An arginine on a helix of the target, a DRBM domain-containing protein from Bilateria, meets both the heavy chain (HC) and the light chain (LC) of the starting antibody Fv. All structures and binding outcomes here are computed predictions, not measurements.

Target: MDIKGALYSVLGKRKFGAPNYDVREERRGNRVNFRCELRVGGFDYVGFGNSKNKKDAQTNAARDFGTYLIREGKINASELPPLGMNGRRCGQWNMEI

Starting design: VH: EVQLVESGGGLVQPGGSLRLSCAASGFTLSSYSMVWVRQAPGKGLEWVAFISSDGDNKYYADTMKGRFTISRDNSKNTLYLQMNSLRAEDTAVYYCTRLPTGPDAGEVWGQGTLVTVSS VL: DIQMTQSPSSLSASVGDRVTITCSASSSFAISYWYQQKPGKSPKPWIYRYFFRASGVPSRFSGSGSGTDFTLTISSLQPEDFATYYCQHEGAFTWTFGQGTKVEIK

A model of the two together, with the target as the first chain:
């Protein structure tokens, strides 16, 4: 399950608000970037993502918000798939500290 | 205006204790996670401790673990760092910081308080 | 246990030069921040979440990065940019700073 789908599921299971992804295109000459702001009702934290790819911008915003939830103790790291950007296991890089 | 002000630093002998305070003004501390960061003279920045917005989650850098305790009193809008068993290498300027929550609620740093651990 | 390594440790450059500072993380998952610190002052947030300038940061500063490698670029160095710059990783359980890059203006 990808991080967006996993986040949606855990937000529902915990009875938190539904995720709202606001994606905006930024064009600079021949280059296109996508910026994503992820908001969830009941949280002031705004997840951020940026990528040349709209889907990846949303995924990165979900990853950022998931990291916030874990550090605040709102969810356990085991409730989400690895948060690594290149498919590496995110939870393992933090758990050994 | 949004402001963090550290206090409680000073000269202390090795093995001693100090309690640092960080007073927040212009915002409600209970809405934010908070961090202590230190900087030894002429050296770089080093994370010390983290506390979640409700105070239930705390994390420490390995070198401070067991000696330092981060805490908060949200009713007084104040963050604390209790430092015990102080060593010469703990000599530093200590900063409290407010972690950002978004583009309109950015990171805030205090001006720092100096702790000197010397015989 | 994420390590952040900055390069170079120091540099000297002329006004108007393009300056690039790099920061490498030991793990591909890194949310990076940049700070500017002038002597005798507290660090100032400069770039957050890879690319976004903090309020009041001049447009000559830009951040970029992918995977484990992140850069801070000054497109045209100015005298007021004399400072030490730190990268920082913010994880769920730990915060790690690079060792800093001192920028001197000739």
């Amino acid at each position: 399950m990808d991080i967006k789908g996993a986040l949606y599921s855990v937000l529902g299971k915990r009875k938190f608000g539904a995720p709202n992804y606001d994606v905006r295109e930024e064009r600079r000459g021949n280059r296109v970037n996508f910026r994503c702001e992820l908001r969830v009702g009941g949280f002031d934290y705004v997840g951020f993502g940026n990528s040349k790819n709209k889907k990846d911008a949303q995924t990165n915003a979900a990853r950022d918000f998931g990291t916030y939830l874990i550090r605040e103790g709102k969810i356990n790291a085991s409730e989400l798939p690895p948060l690594g950007m290149n498919g590496r296991r995110c939870g393992q890089w933090n758990m050994e500290i | 205006e949004v402001q963090l002000v550290e206090s409680g630093g000073g000269l202390v002998q090795p093995g001693g204790s100090l309690r640092l305070s960080c007073a927040a003004s212009g915002f409600t501390l209970s809405s934010y996670s908070m961090v202590w960061v230190r900087q030894a003279p002429g050296k770089g920045l080093e994370w010390v401790a983290f506390i979640s917005s409700d105070g239930d989650n705390k994390y420490y850098a390995d070198t401070m673990k067991g000696r330092f305790t981060i805490s908060r009193d949200n009713s007084k809008n104040t963050l604390y760092l209790q430092m015990n068993s102080l060593r010469a290498e703990d000599t530093a300027v200590y900063y409290c910081t407010r972690l950002p929550t978004g583009p309109d609620a950015g990171e805030v740093w205090g001006q720092g308080t100096l702790v000197t651990v010397s015989s | 246990d994420i390590q952040m390594t900055q390069s170079p440790s120091s540099l000297s450059a002329s006004v108007g030069d393009r300056v690039t500072i790099t920061c490498s993380a030991s793990s591909s998952f890194a949310i990076s921040y940049w700070y500017q610190q002038k002597p005798g002052k507290s660090p100032k947030p400069w770039i957050y979440r890879y690319f976004f300038r903090a309020s009041g940061v001049p447009s000559r500063f830009s951040g970029s990065g992918s995977g484990t490698d992140f850069t801070l670029t000054i497109s045209s160095l100015q005298p007021e940019d004399f400072a030490t710059y730190y990268c920082q990783h913010e994880g769920a359980f730990t915060w790690t700073f690079g060792q800093g890059t001192k920028v001197e203006i000739k």

Numbering is sequential along each chain, and residues without an HC or LC label belong to the target. That arginine, Arg71, shares a helical surface with Asp64, Ile70 and Glu72. The site also takes in Tyr45 and Val46 in a loop, and Arg35, Phe48 and Asn50 on strands.

## Step 1

The mutations are HC asparagine 57 to tyrosine, LC phenylalanine 29 to leucine and LC phenylalanine 93 to tyrosine. The original residues respectively hydrogen-bond to the Arg71 backbone, lie against Arg63, Leu83 and Gly84, and touch Ile70.

Predicted binding after these mutations is reduced. HC Tyr57 rests on Glu72 and Gly73 without the hydrogen bond, and LC Leu29 keeps only Gly84. Either loss may contribute.

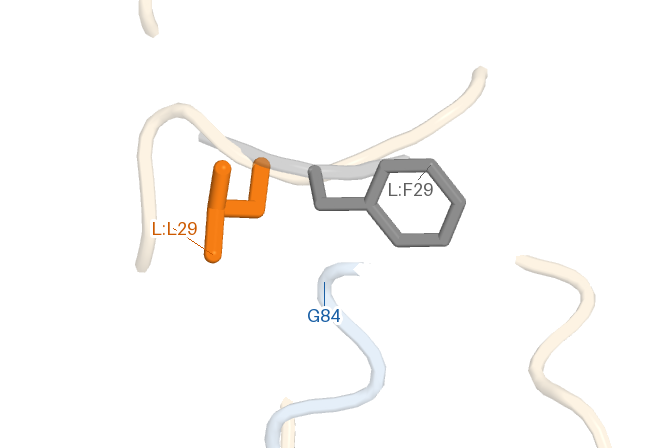
LC phenylalanine 29 to leucine near Gly84, with the old binder overlaid on the new pose (old side chain gray, new orange, target blue). Throughout, dashed lines are the polar contacts of just the one model drawn; the description keeps to bonds found in a majority of the models.

## Step 2

HC tyrosine 59 to lysine, HC proline 103 to isoleucine and LC phenylalanine 93 to tyrosine come together. The tyrosine grazes Ile70 and Arg71, the proline contacts Val46 and the phenylalanine Ile70.

Carrying them, the binder is expected to attach far less firmly. HC Ile103 adds Phe48, but HC Thr101 loses its backbone bond to Val46, suggesting that proline shapes this loop. HC Lys59 finds no stable partner.

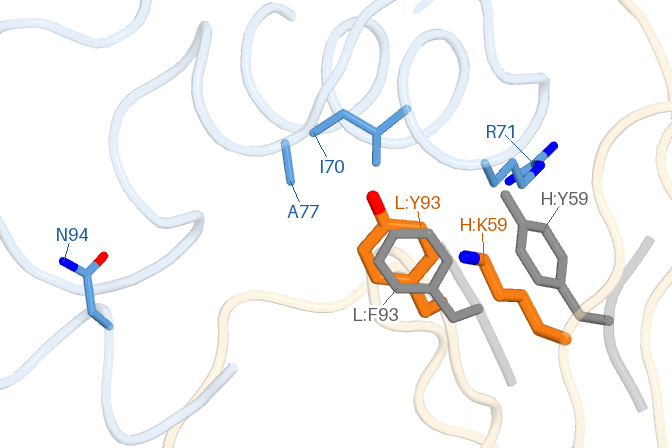
LC phenylalanine 93 to tyrosine and HC tyrosine 59 to lysine, with Ile70, Arg71 and Ala77.

## Step 3

HC serine 33 to threonine and HC phenylalanine 50 to tyrosine alter partners of Glu72 and Arg71. LC arginine 49 to serine replaces a residue that contacts Tyr45 and Phe48 and salt-bridges Asp64.

Relative to the running best, the set is predicted to strongly disfavor complex formation. Both HC positions keep their contacts. LC Ser49 touches Phe48 and Asn50 but forfeits the salt bridge, a likely cost.

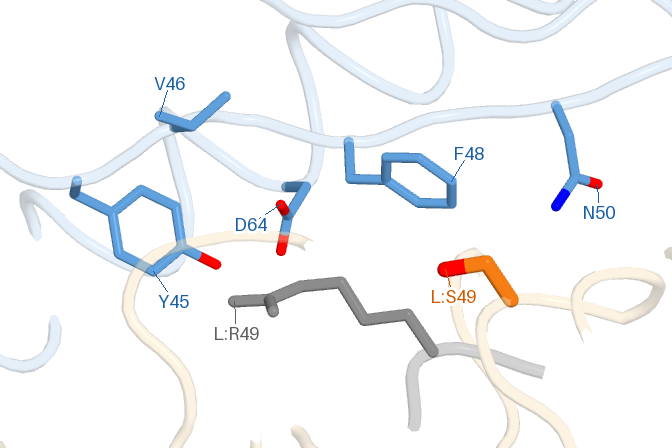
LC arginine 49 to serine, with Tyr45, Phe48, Asn50 and Asp64.

## Step 4

LC arginine 49 to glutamine again changes the partner of Asp64. It accompanies HC aspartate 54 to lysine, on the fringe of Lys74, and LC phenylalanine 52 to leucine, against Arg35 and Phe48.

The computed call is much weaker binding. LC Gln49 lacks the salt bridge, LC Leu52 loses Arg35, and HC Lys54 brings a like charge near Lys74. All three plausibly hurt.

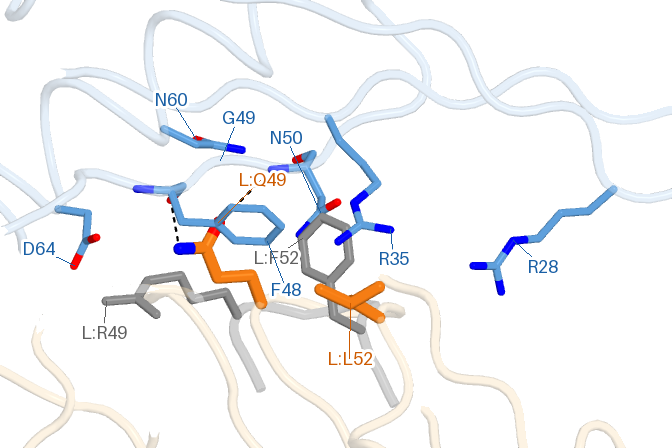
LC arginine 49 to glutamine and LC phenylalanine 52 to leucine near Arg35, Phe48 and Asp64, with the old binder overlaid.

## Step 5

HC phenylalanine 50 to histidine and HC serine 52 to lysine replace residues against Arg71 and Glu72. LC glycine 91 to tryptophan replaces one that skims Thr67 and Arg71.

With these swapped in, the design ends up a far weaker predicted binder. No reliable pose emerges, so contacts cannot explain the result, although crowding at the helix is conceivable.

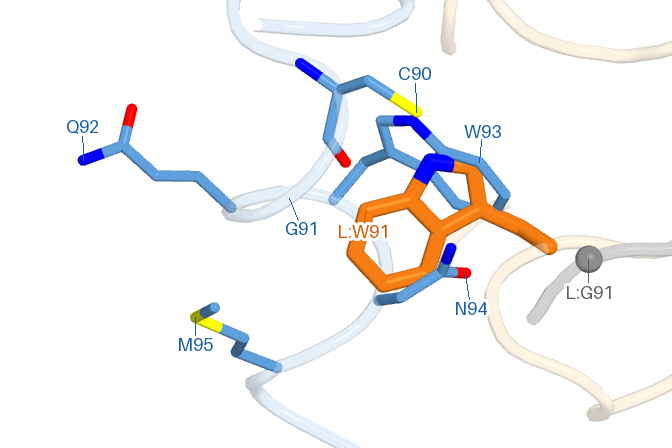
LC glycine 91 to tryptophan, laid onto the earlier pose, with target residues Cys90 to Met95.

## Step 6

HC serine 53 to asparagine changes a residue that bonds to Glu72 through both backbone and side chain. LC serine 27 to histidine and LC tyrosine 48 to phenylalanine change residues without lasting contacts.

Modelled binding afterwards is reduced. LC Phe48 meets the target's Phe48, but HC Asn53 retains only the backbone bond, so the serine hydroxyl may matter.

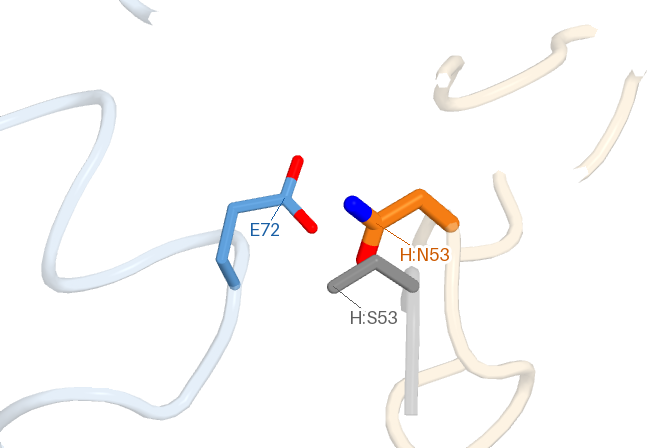
HC serine 53 to asparagine beside Glu72.

## Step 7

HC threonine 101 to leucine alters a residue that lies on Tyr45 and pairs with the Val46 backbone. It joins LC phenylalanine 51 to isoleucine, against Asn50, and LC tryptophan 95 to phenylalanine, just within reach of Arg71.

So changed, the binder is predicted to attach more firmly and becomes the running best. HC Leu101 preserves both contacts, while LC Ile51 only brushes Asn50. LC Phe95 settles against Arg71, which gains bonds to the backbones of LC Gly91 and LC Ala92. The smaller ring may let the arginine seat more closely.

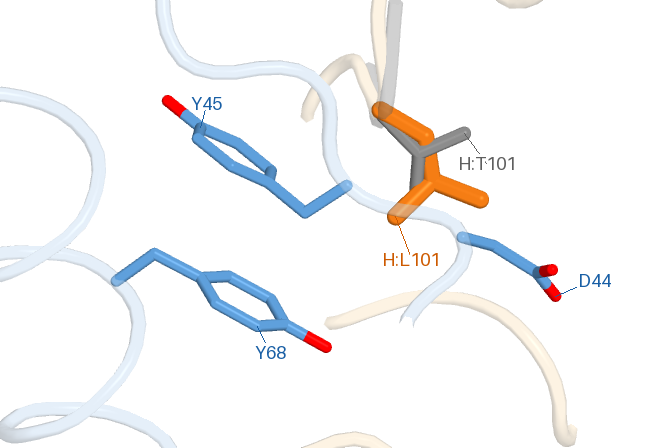
HC threonine 101 to leucine, with Asp44, Tyr45 and Tyr68.

## Step 8

HC asparagine 57 to tryptophan and HC tyrosine 59 to glycine replace two partners of Arg71. LC serine 28 to lysine replaces a residue bonded to the Gly84 backbone.

Against the running best, the modelled set disfavors complex formation. HC Trp57 keeps its bond and spreads over more surface, but Arg71 loses the tyrosine ring and both LC backbone bonds, and LC Lys28 disengages. The added surface apparently does not compensate.

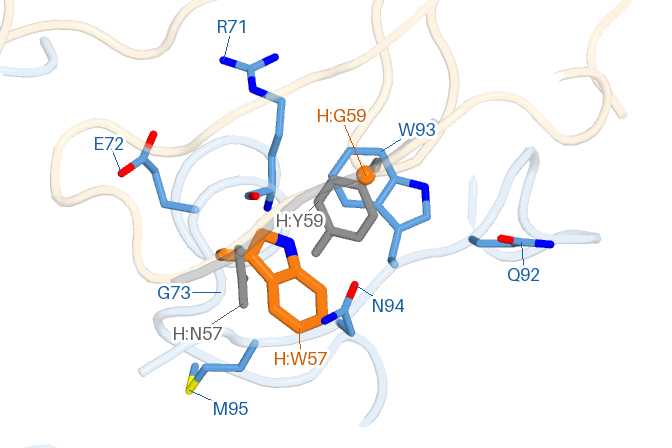
HC asparagine 57 to tryptophan and HC tyrosine 59 to glycine, with Arg71, Glu72 and Trp93.

## Step 9

HC serine 53 to histidine changes a partner of Glu72. HC proline 100 to tyrosine and HC glycine 102 to isoleucine change residues that lightly touch Tyr45 and Val46.

The prediction is sharply weakened binding. HC His53 keeps both bonds and the other two pack more fully, so their contacts do not explain the drop. Replacing proline and glycine may strain the loop.

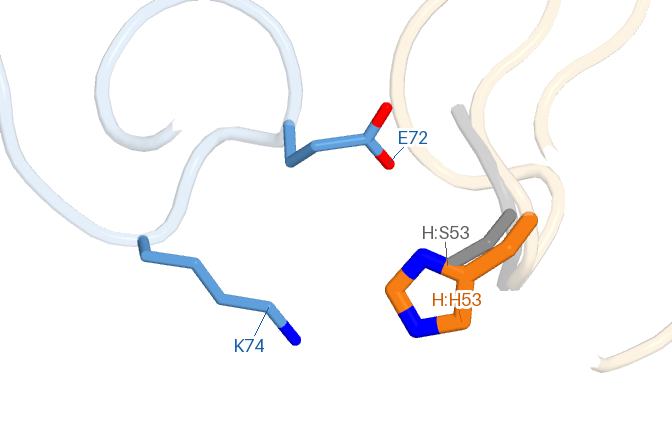
HC serine 53 to histidine, with Glu72 and Lys74.

## Step 10

The mutations are HC serine 53 to glycine, LC serine 28 to aspartate and LC phenylalanine 52 to isoleucine. The old residues engage Glu72, Gly84, and Arg35 with Phe48, respectively.

The swaps yield a much weaker binder in the prediction. The side-chain bond to Glu72, the Gly84 bond and the Arg35 contact disappear, as do the LC backbone bonds to Arg71. These losses probably add up.

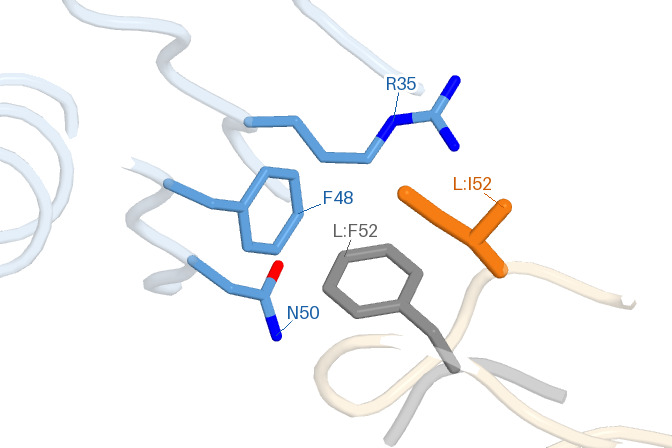
LC phenylalanine 52 to isoleucine, with Arg35, Phe48 and Asn50.

## Step 11

HC leucine 101 to arginine, at Tyr45 and Val46, accompanies LC phenylalanine 29 to tyrosine, at Arg63, and LC isoleucine 51 to arginine, at the edge of Asn50.

Computed binding after this step is greatly reduced. The arginines form salt bridges with Asp44 and Glu26, and LC Tyr29 adds Asn60. However, HC Arg101 gives up packing against Tyr45, and LC Arg51 may be repelled by nearby Arg35.

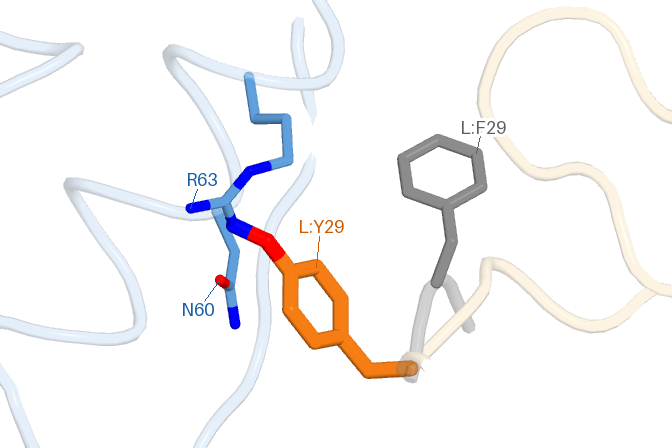
LC phenylalanine 29 to tyrosine near Asn60 and Arg63, with the old binder overlaid.

## Step 12

HC leucine 101 to arginine returns at Tyr45, now with HC serine 53 to tyrosine, at Glu72, and LC phenylalanine 52 to arginine, at Arg35 and Phe48.

This binder is expected to hold far less firmly. HC Tyr53 reaches Lys74 but loses the side-chain bond to Glu72, HC Arg101 again trades Tyr45 packing for Asp44, and LC Arg52 makes no stable contact. Charge seems a poor substitute for nonpolar packing here.

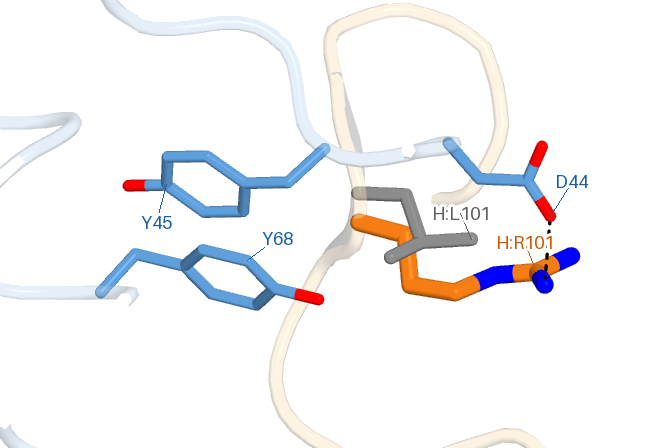
HC leucine 101 to arginine, with Asp44, Tyr45 and Tyr68.

## Step 13

LC isoleucine 51 to leucine, LC glutamate 90 to alanine and LC phenylalanine 93 to tyrosine are combined. The old residues respectively brush Asn50, salt-bridge Arg71 and contact Ile70.

Relative to the running best, the set is predicted to favor complex formation, and it is carried forward. LC Leu51 meets Trp93, LC Tyr93 keeps Ile70, and HC Tyr59 gains a bond to the Arg71 backbone. The lost salt bridge appears dispensable, though the source of the gain is unresolved.

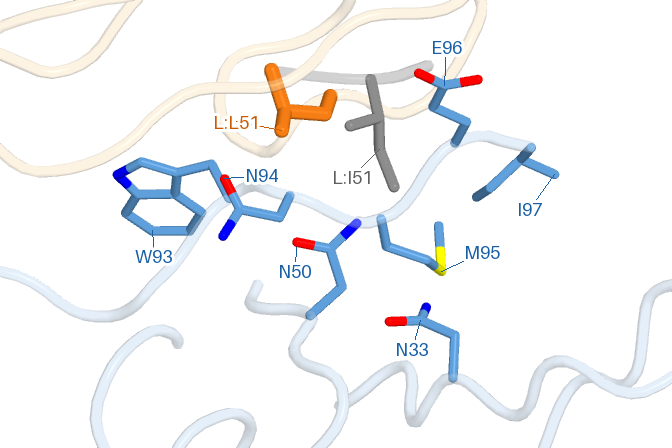
LC isoleucine 51 to leucine, with Asn50 and Trp93.

## Step 14

HC aspartate 56 to asparagine and LC isoleucine 31 to asparagine change residues currently without stable contacts. LC alanine 92 to proline changes one against Ile70.

With these in place, the design ends up a stronger predicted binder and the new running best. LC Asn31 bonds to Asp64 and the Phe48 backbone, LC Pro92 adds Thr67, and HC Asn56 stays unengaged. LC Leu51 moves from Trp93 to Arg35. The LC amide likely suits its polar neighbors, and proline may stiffen its loop.

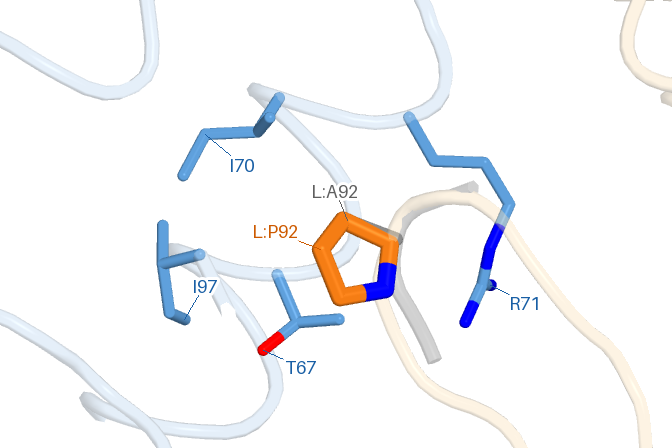
LC alanine 92 to proline, with Thr67, Ile70 and Arg71.

## Step 15

HC phenylalanine 50 to tyrosine and HC tyrosine 59 to aspartate alter two rings against Arg71, the latter also bonded to its backbone. LC leucine 51 to isoleucine alters a partner of Arg35 and Asn50.

The computed call is weakened binding. HC Tyr50 gains a bond to the Arg71 backbone and LC Ile51 keeps both partners, but HC Asp59 loses contact, making it the likeliest cause.

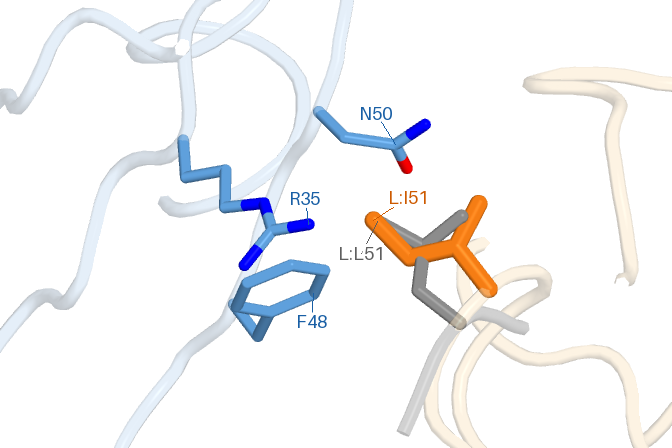
LC leucine 51 to isoleucine, with Arg35, Phe48 and Asn50.

## Overall result

The best design carries the mutations of steps 7, 13 and 14. It is predicted to bind far better than the start, with a confidently modelled interface.

Final design: VH: EVQLVESGGGLVQPGGSLRLSCAASGFTLSSYSMVWVRQAPGKGLEWVAFISSDGNNKYYADTMKGRFTISRDNSKNTLYLQMNSLRAEDTAVYYCTRLPLGPDAGEVWGQGTLVTVSS VL: DIQMTQSPSSLSASVGDRVTITCSASSSFANSYWYQQKPGKSPKPWIYRYLFRASGVPSRFSGSGSGTDFTLTISSLQPEDFATYYCQHAGPYTFTFGQGTKVEIK

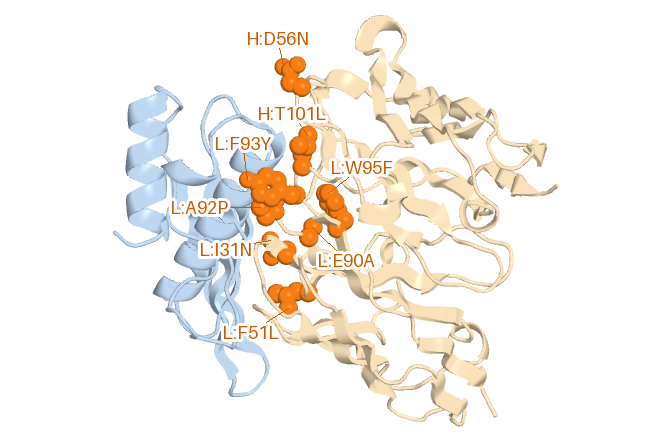
The final complex, with the target pale blue, the binder pale orange and the changed side chains as orange spheres.

Because mutations always come in groups, preferences at single positions are inferences. The predictions favor surrounding Arg71 with aromatic rings (HC Phe50, HC Tyr59, LC Phe95) and hydrogen bonds (HC Asn57, the LC Gly91 backbone), with no need for a salt bridge. Glu72 suits the small hydroxyls of HC Ser33 and HC Ser53, and Ile70 the rings of LC Pro92 and LC Tyr93.

Elsewhere they favor positive LC Arg49 and polar LC Asn31 at Asp64, aromatic LC Phe52 over Arg35 and Phe48, and uncharged HC Leu101 on Tyr45, its backbone paired with Val46. They disfavor sets that put arginine at HC 101, LC 51 or LC 52, remove the ring at HC 59, or replace the prolines and glycine around HC 101, even when new contacts appear.